# Reshaping a minibinder against a GNAT family acetyltransferase

The surface covered by this binder combines acidic side chains, exposed strands and a partly hydrophobic helix. It belongs to a GNAT family N-acetyltransferase, and the binder was a 74-residue, three-helix miniprotein. All structures and binding outcomes here came from computation, not from experiment.

Target sequence: MTTSVRAARTEDAAALEAIEVAADTLLIDRFSASDWPPPTDAEERASLPGFVLVAESAEAGEVPTPVGFVHVLEIDGHAHLEQLSVLPSFGRRGIGRRLVDAALAEARHRGHALITLRTYADVPWNAPFYASCGFIESEPDSDFHRRLVATEDALELAIHGRRLQMTAVL

Starting binder: MSDDDFAALLTFQLVRYLRRFGRFRRFRSWDEFARFVVRILRAVFGLDDDSDSDDEIFRRFLERMERVWRRFRR

In silico complex, binder last:
């Protein structure tokens, strides 16, 4: 089993959508998952400034297949890790950490001094996981970061637990 | 900060919200959804009811959201 990380390509869109759907089912009522394909967000993702990195995995003699991705926004001079998704069947194999490490390296290469994210404080694969990757809890101290909080408040994301911002120095 | 970049981000986050939670927060009409979207816009951009400076931005954003609404109403 080998895993590598690369930049996303246009032809990855369907695979990234499938990864996102599979990763979300851990949080989705199974009643809804059987009725219709979820609407795509690929057009909206493609219109945002930043970058996407894809993790591929292959058994010996097989073609590498996307198994996870990370999406980093670059808005108003800020690098922000918007999404990290890994196929659940590939969980606990270090793929998420490899994606985060690659995102930090790419953001550093692009000249960013910091990268931020927002996540749940008390979910083990959220804030504790990102802490293990070098992120430290931080306060939203810019218009960009405050608008992210305002969006979360209006969408009531905190109904499922405390939300927080974390920052890694690059 | 570019309002266009943040409007695109807000659109993306609303689409993802609807994908994730749309089966729990059902909207019965476009008018109900549009009022929800306008409330979020005002909160995020710090606008109040007497602001008329960016009617075109609101109009364009609502047109984007109507296309999103049609995708989720299939």
């Amino acid at each position: 089993m080998t895993t590598s990380v690369r930049a996303a390509r246009t032809e990855d869109a369907a695979a990234l959508e499938a990864i996102e759907v599979a990763a979300d089912t851990l949080l989705i009522d199974r009643f809804s998952a059987s009725d219709w394909p979820p609407p795509t967000d690929a057009e909206e993702r493609a219109s945002l400034p930043g970058f996407v990195l894809v993790a591929e995995s292959a058994e010996a003699g097989e073609v590498p297949t996307p198994v996870g991705f990370v999406h980093v926004l670059e808005i108003d001079g800020h690098a922000h890790l918007e999404q990290l998704s890994v196929l659940p069947s590939f969980g606990r194999r270090g793929i998420g950490r490899r994606l985060v490490d690659a995102a930090l390296a790419e953001a550093r290469h692009r000249g960013h001094a910091l990268i931020t994210l927002r996540t749940y404080a008390d979910v083990p694969w959220n804030a504790p996981f990102y802490a293990s990757c070098g992120f430290i809890e931080s306060e939203p101290d810019s218009d960009f970061h405050r608008r992210l909080v305002a969006t979360e408040d209006a969408l009531e994301l905190a109904i499922h637990g405390r939300r927080l911002q974390m920052t890694a120095v690059l | 900060m570019s309002d266009d970049d943040f409007a695109a981000l807000l659109t993306f986050q609303l689409v993802r919200y609807l994908r994730r939670f749309g089966r729990f927060r059902r909207f019965r009409s476009w008018d109900e959804f549009a009022r929800f979207v306008v409330r979020i816009l005002r909160a995020v951009f710090g606008l109040d009811d007497d602001s008329d400076s960016d009617d075109e931005i609101f109009r364009r954003f609502l047109e984007r959201m109507e296309r999103v609404w049609r995708r989720f109403r299939r």

Initially, the binder's first helix ran from target D76 and F144, past L73, I75 and E82, to E20 and D41. Its second helix lay against target residues R147 to L155. Each trial was compared with the working design, the best sequence up to that point.

## Trial 1: D5S + Y17K

D5S + Y17K left predicted binding essentially unchanged and was not kept. Binder S5 lost the aspartate's packing on target I75. Binder K17 still touched target L155, as the tyrosine had, and formed a salt bridge with E152, but it sat near positively charged R163. The pose shifted, and gains may have offset losses.

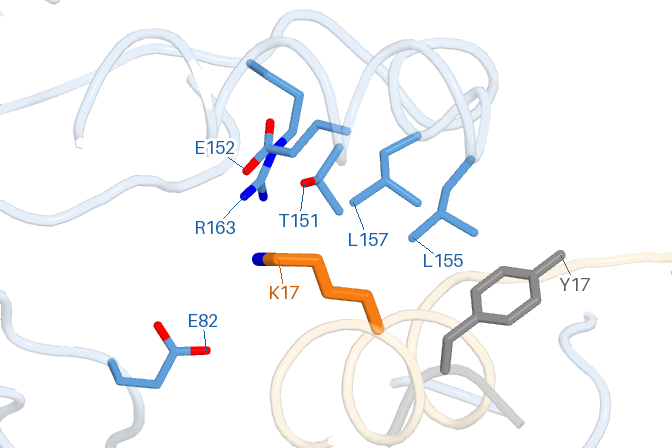
Y17K near target E152, L155, L157 and R163, with the old side chain gray, the new one orange and target residues blue. Each close-up shows one of several predicted models, with close polar atoms joined by dashes; the discussion ignores those that don't recur across predictions.

## Trial 2: A8E

A8E was predicted to bind more tightly and became the working design. Alanine and glutamate alike only grazed target S47 and L48, so direct contacts did not explain the gain. Elsewhere, binder R16 acquired a hydrogen bond to target Q83, while binder F12 and V15 lost some packing.

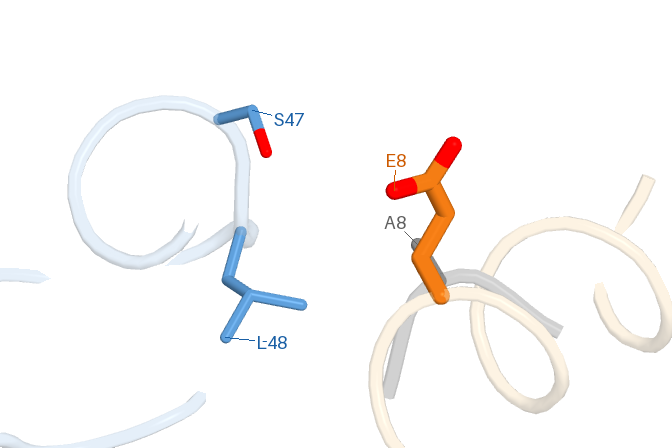
A8E beside target S47 and L48.

## Trial 3: F6L + R19Y + F36Y + I40A

F6L + R19Y + F36Y + I40A ranked far worse and was discarded. No reliable binding arrangement emerged. Beforehand, binder F6 had rested on target F144, R147 and L148, and binder R19 had formed salt bridges with target E20 and D24. In the second helix, I40 had touched target A154 and F36 had skimmed target L155. Lost hydrophobic bulk or lost charge could each have mattered.

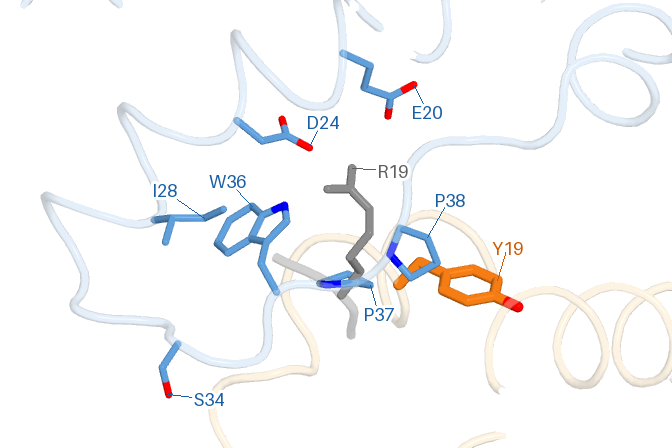
R19Y near target E20, D24, W36 and P38.

## Trial 4: Q13L + W30K

Q13L + W30K was expected to be a much weaker binder and was dropped. Leucine could not supply binder Q13's hydrogen bond to target E82, while binder W30 had made no lasting target contact. With no dependable model of the complex, neither substitution could be singled out.

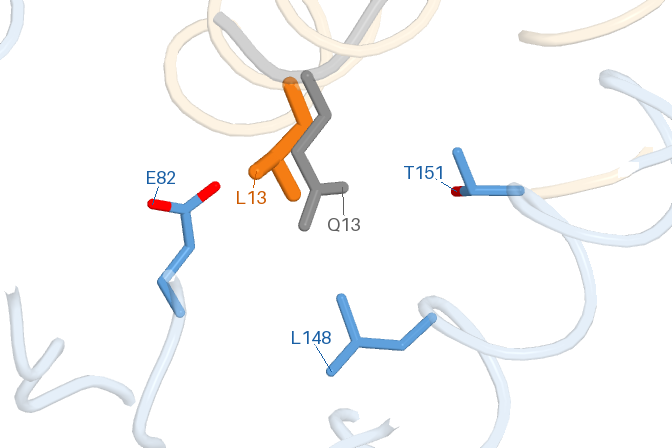
Q13L near target E82, L148 and T151.

## Trial 5: M1S + V68I

M1S + V68I was predicted to stabilize the complex and was carried forward. Neither residue at binder position 1 held a steady contact. In the third helix, the larger I68 reached target E44, which valine had not. Binder R19 also gained salt bridges with target E17 and D41, so the benefit may have been partly indirect.

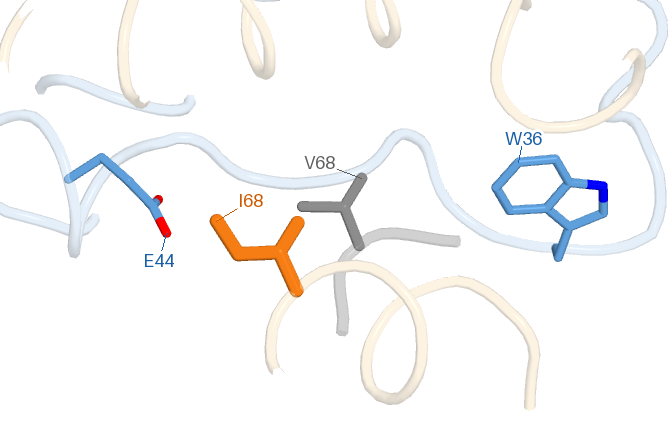
V68I near target W36 and E44.

## Trial 6: Q13L + Y17H

With Q13L + Y17H, predicted binding improved, and both joined the working design. Binder position 13 traded its hydrogen bond to target E82 for packing on T151, whose methyl group can suit a leucine. Binder H17 retained the tyrosine's contact with target L155 but not L157. Losing the hydrogen bond was evidently tolerable here, so that loss alone was an unlikely explanation for trial 4.

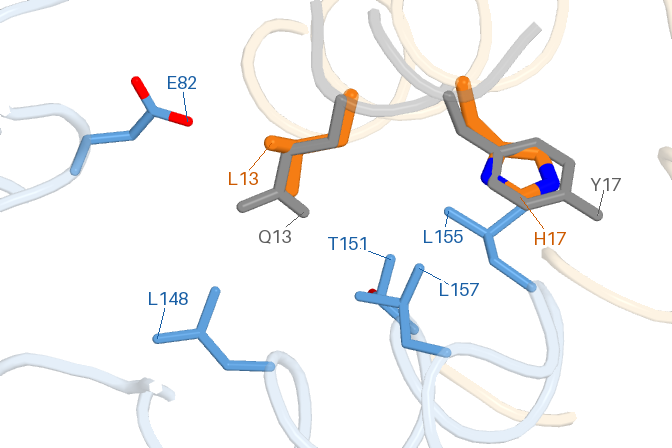
Q13L + Y17H near target E82, T151, L155 and L157.

## Trial 7: F6Q + R20V

F6Q + R20V greatly reduced predicted binding and was rejected. The complex could not be modelled with confidence. Glutamine put a polar amide where binder F6 had met target F144, R147 and L148, and valine could not reproduce binder R20's salt bridges with target E20 and D24. Either change might have been costly.

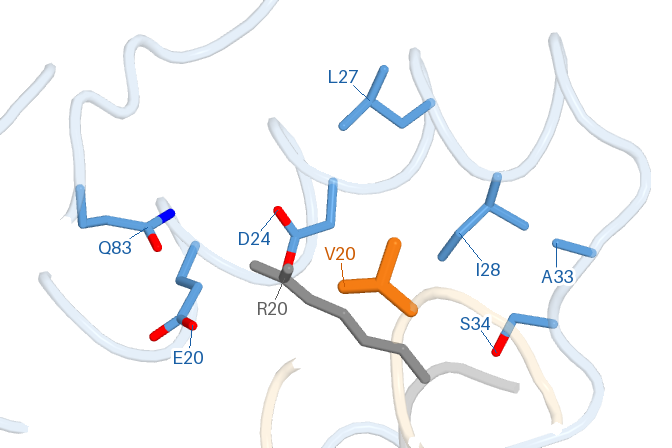
R20V near target E20, D24 and I28.

## Trial 8: L14I + W30K + L41Y + F72E

L14I + W30K + L41Y + F72E ranked better, and all four were adopted. Binder position 14 still only brushed target L155, and positions 30 and 41 made no persistent target contact before or after. Binder E72 gave up the phenylalanine's packing on target W36 and P37, while binder R19 gained a salt bridge with target E44.

These contacts offered no clear cause. Notably, the working design now contained both substitutions from trial 4, suggesting that their effect depended on the surrounding sequence.

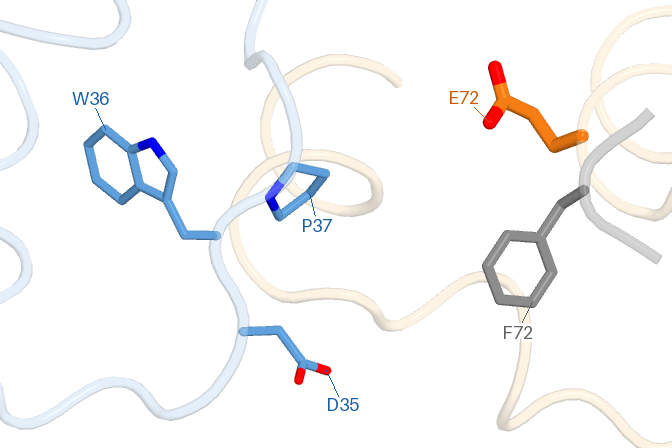
F72E near target D35, W36 and P37.

## Trial 9: A34K + E63R

Predicted binding was about the same with A34K + E63R, so the working design stayed as it was. These binder positions, in the second and third helices, engaged the target neither before nor after. The added positive charge apparently found no partner.

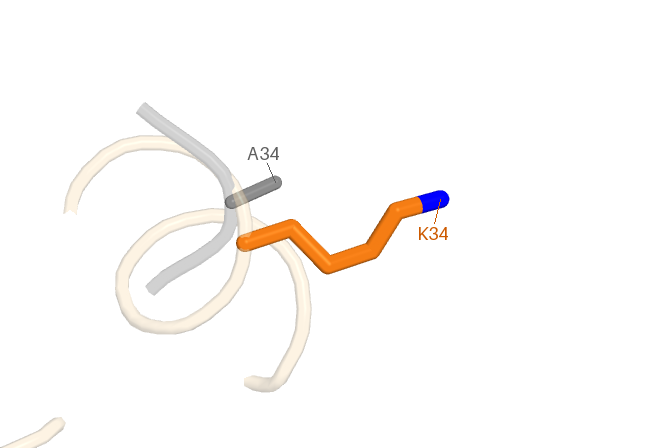
A34K, with no target residue close enough to be drawn.

## Trial 10: D31E

D31E made no appreciable difference to predicted binding and was not retained. It lengthened an acidic side chain in the binder's second helix without changing its charge, and neither version steadily touched the target.

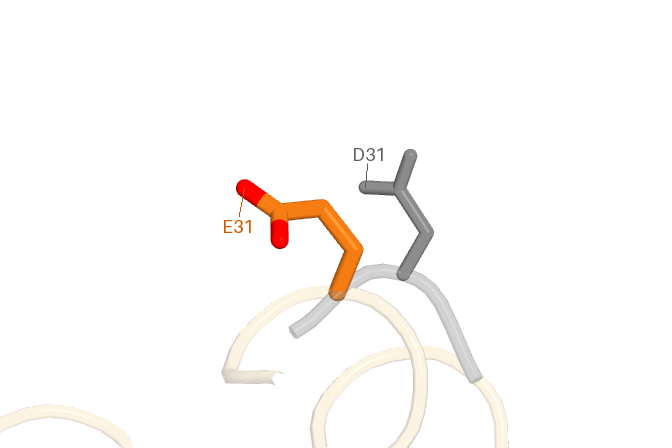
D31E, with no target residue within drawing range.

## Trial 11: V44Y

V44Y was predicted to bind far more weakly and was set aside. Binder V44 had nestled against target R147, A150 and T151. Tyrosine kept the R147 contact and added a backbone hydrogen bond to it, but lost A150 and T151, and binder F6 slipped off target L148. The ring was probably too bulky for this close approach between helices.

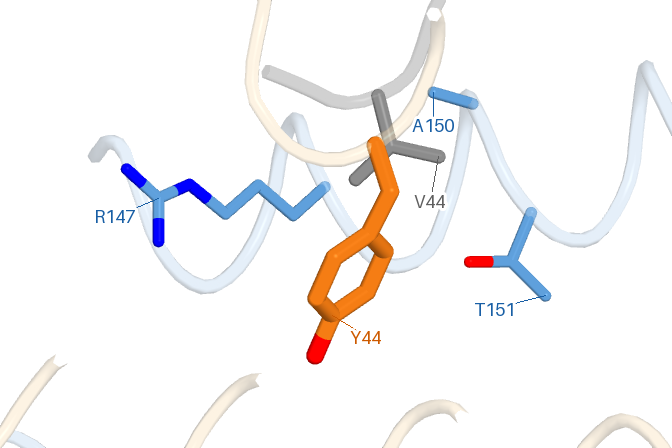
V44Y against target R147, A150 and T151.

## Trial 12: S2Y + L9I + R20A + F45Y

S2Y + L9I + R20A + F45Y was predicted to destabilize the complex and was not adopted. Binder Y2 reached well beyond the serine's contact with target D76, hydrogen bonding to D143 and the F144 backbone. Binder Y45 touched target R147 just as phenylalanine had.

However, binder I9 lost the leucine's contact with target L48, and binder A20 lacked the arginine's salt bridges with target E20 and D24. Those losses plausibly outweighed the new contacts.

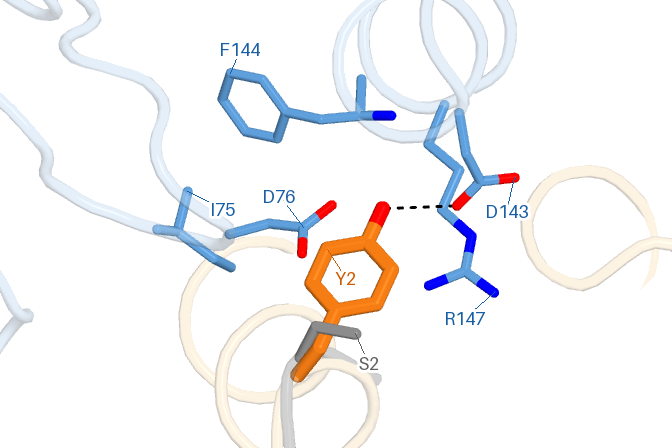
S2Y near target I75, D76, D143, F144 and R147.

## Trial 13: I14V + R16Y + R19F + R20E

I14V + R16Y + R19F + R20E ranked much worse and was discarded. No credible bound structure resulted. Binder I14 had been marginal to the interface, but the arginines had all formed salt bridges: R16 with target E82, R19 with target E44, and R20 with target E20 and D24. Removing them and placing glutamate opposite an acidic patch likely spoiled the charge match.

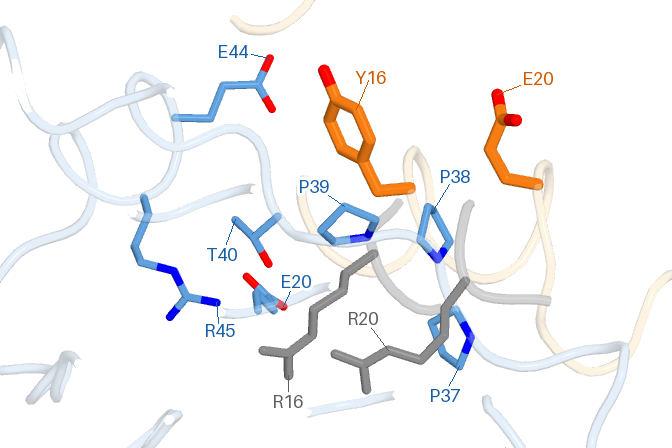
R16Y + R20E near target E20, T40, E44 and R45.

## Trial 14: D3S + F6L + L10I + L13V

D3S + F6L + L10I + L13V was expected to be a far weaker binder and was rejected. Its placement on the target was uncertain. The substitutions removed binder D3's salt bridge partner role with target R147, shrank binder F6, and replaced both leucines that had touched target T151. Isoleucine and valine branch close to the backbone and favor helices less than leucine does, which may have compounded the losses.

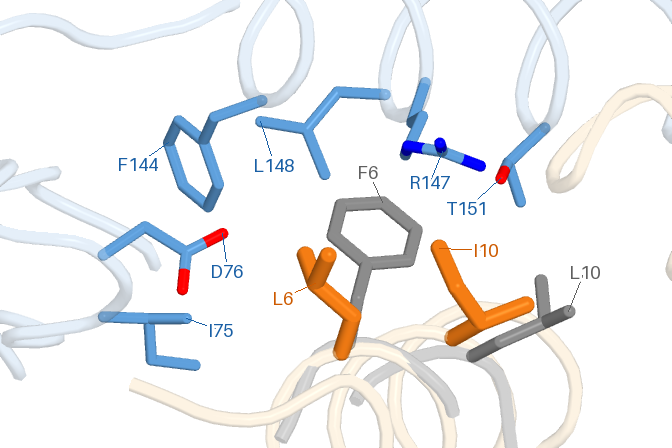
F6L + L10I near target F144, R147, L148 and T151.

## Trial 15: R16K + F21A

R16K + F21A left predicted binding effectively unchanged and was not taken up. Binder K16 preserved the arginine's salt bridge with target E82 and hydrogen bond to Q83, along with its proximity to the like-charged R45. Binder A21 lost the ring's packing on target A33, suggesting that this contact was dispensable.

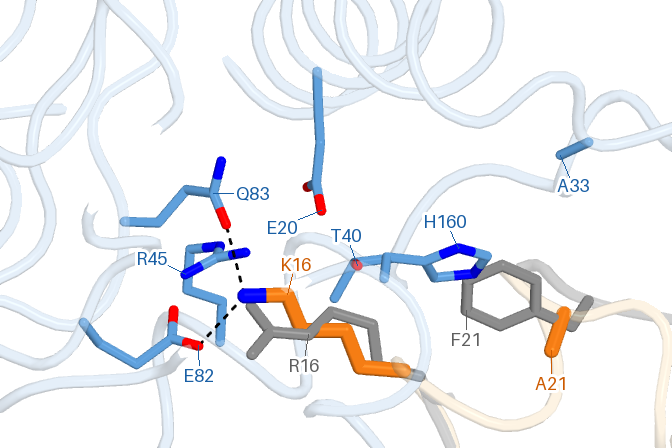
R16K + F21A near target A33, R45, E82 and Q83.

## The final design

The best design came from trial 8 and carried M1S + A8E + Q13L + L14I + Y17H + W30K + L41Y + V68I + F72E. It ranked far better than the start, with a confidently predicted interface.

Final binder: SSDDDFAELLTFLIVRHLRRFGRFRRFRSKDEFARFVVRIYRAVFGLDDDSDSDDEIFRRFLERMERIWRRERR

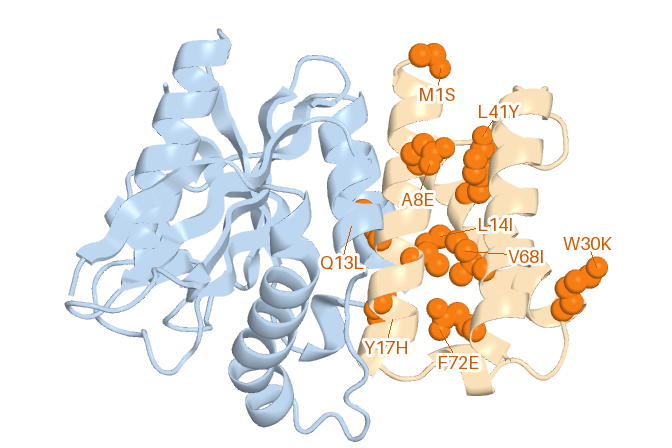
The final complex, with the target pale blue, the binder pale orange and side chains that differ from the start as orange spheres.

## What this target wants

The predictions favored a hydrophobic face on the binder's first helix: F6 against target F144, R147 and L148, L9 against L48, L73 and I75, and leucines 10 and 13 against T151. Binder F12 covered target E44, R45 and L48, and binder H17 met target L155. In the second helix, they favored compact V44, flanked by I40 and F45.

They also favored positive charge at binder positions 16, 19 and 20, facing target E82, E44 and the E20/D24 pair, with lysine tolerated at 16. Binder D3 complemented target R147.

The models argued against a bulky ring at binder position 44. Every variant replacing binder F6, R19 or R20 also ranked worse, although those substitutions were never tested alone.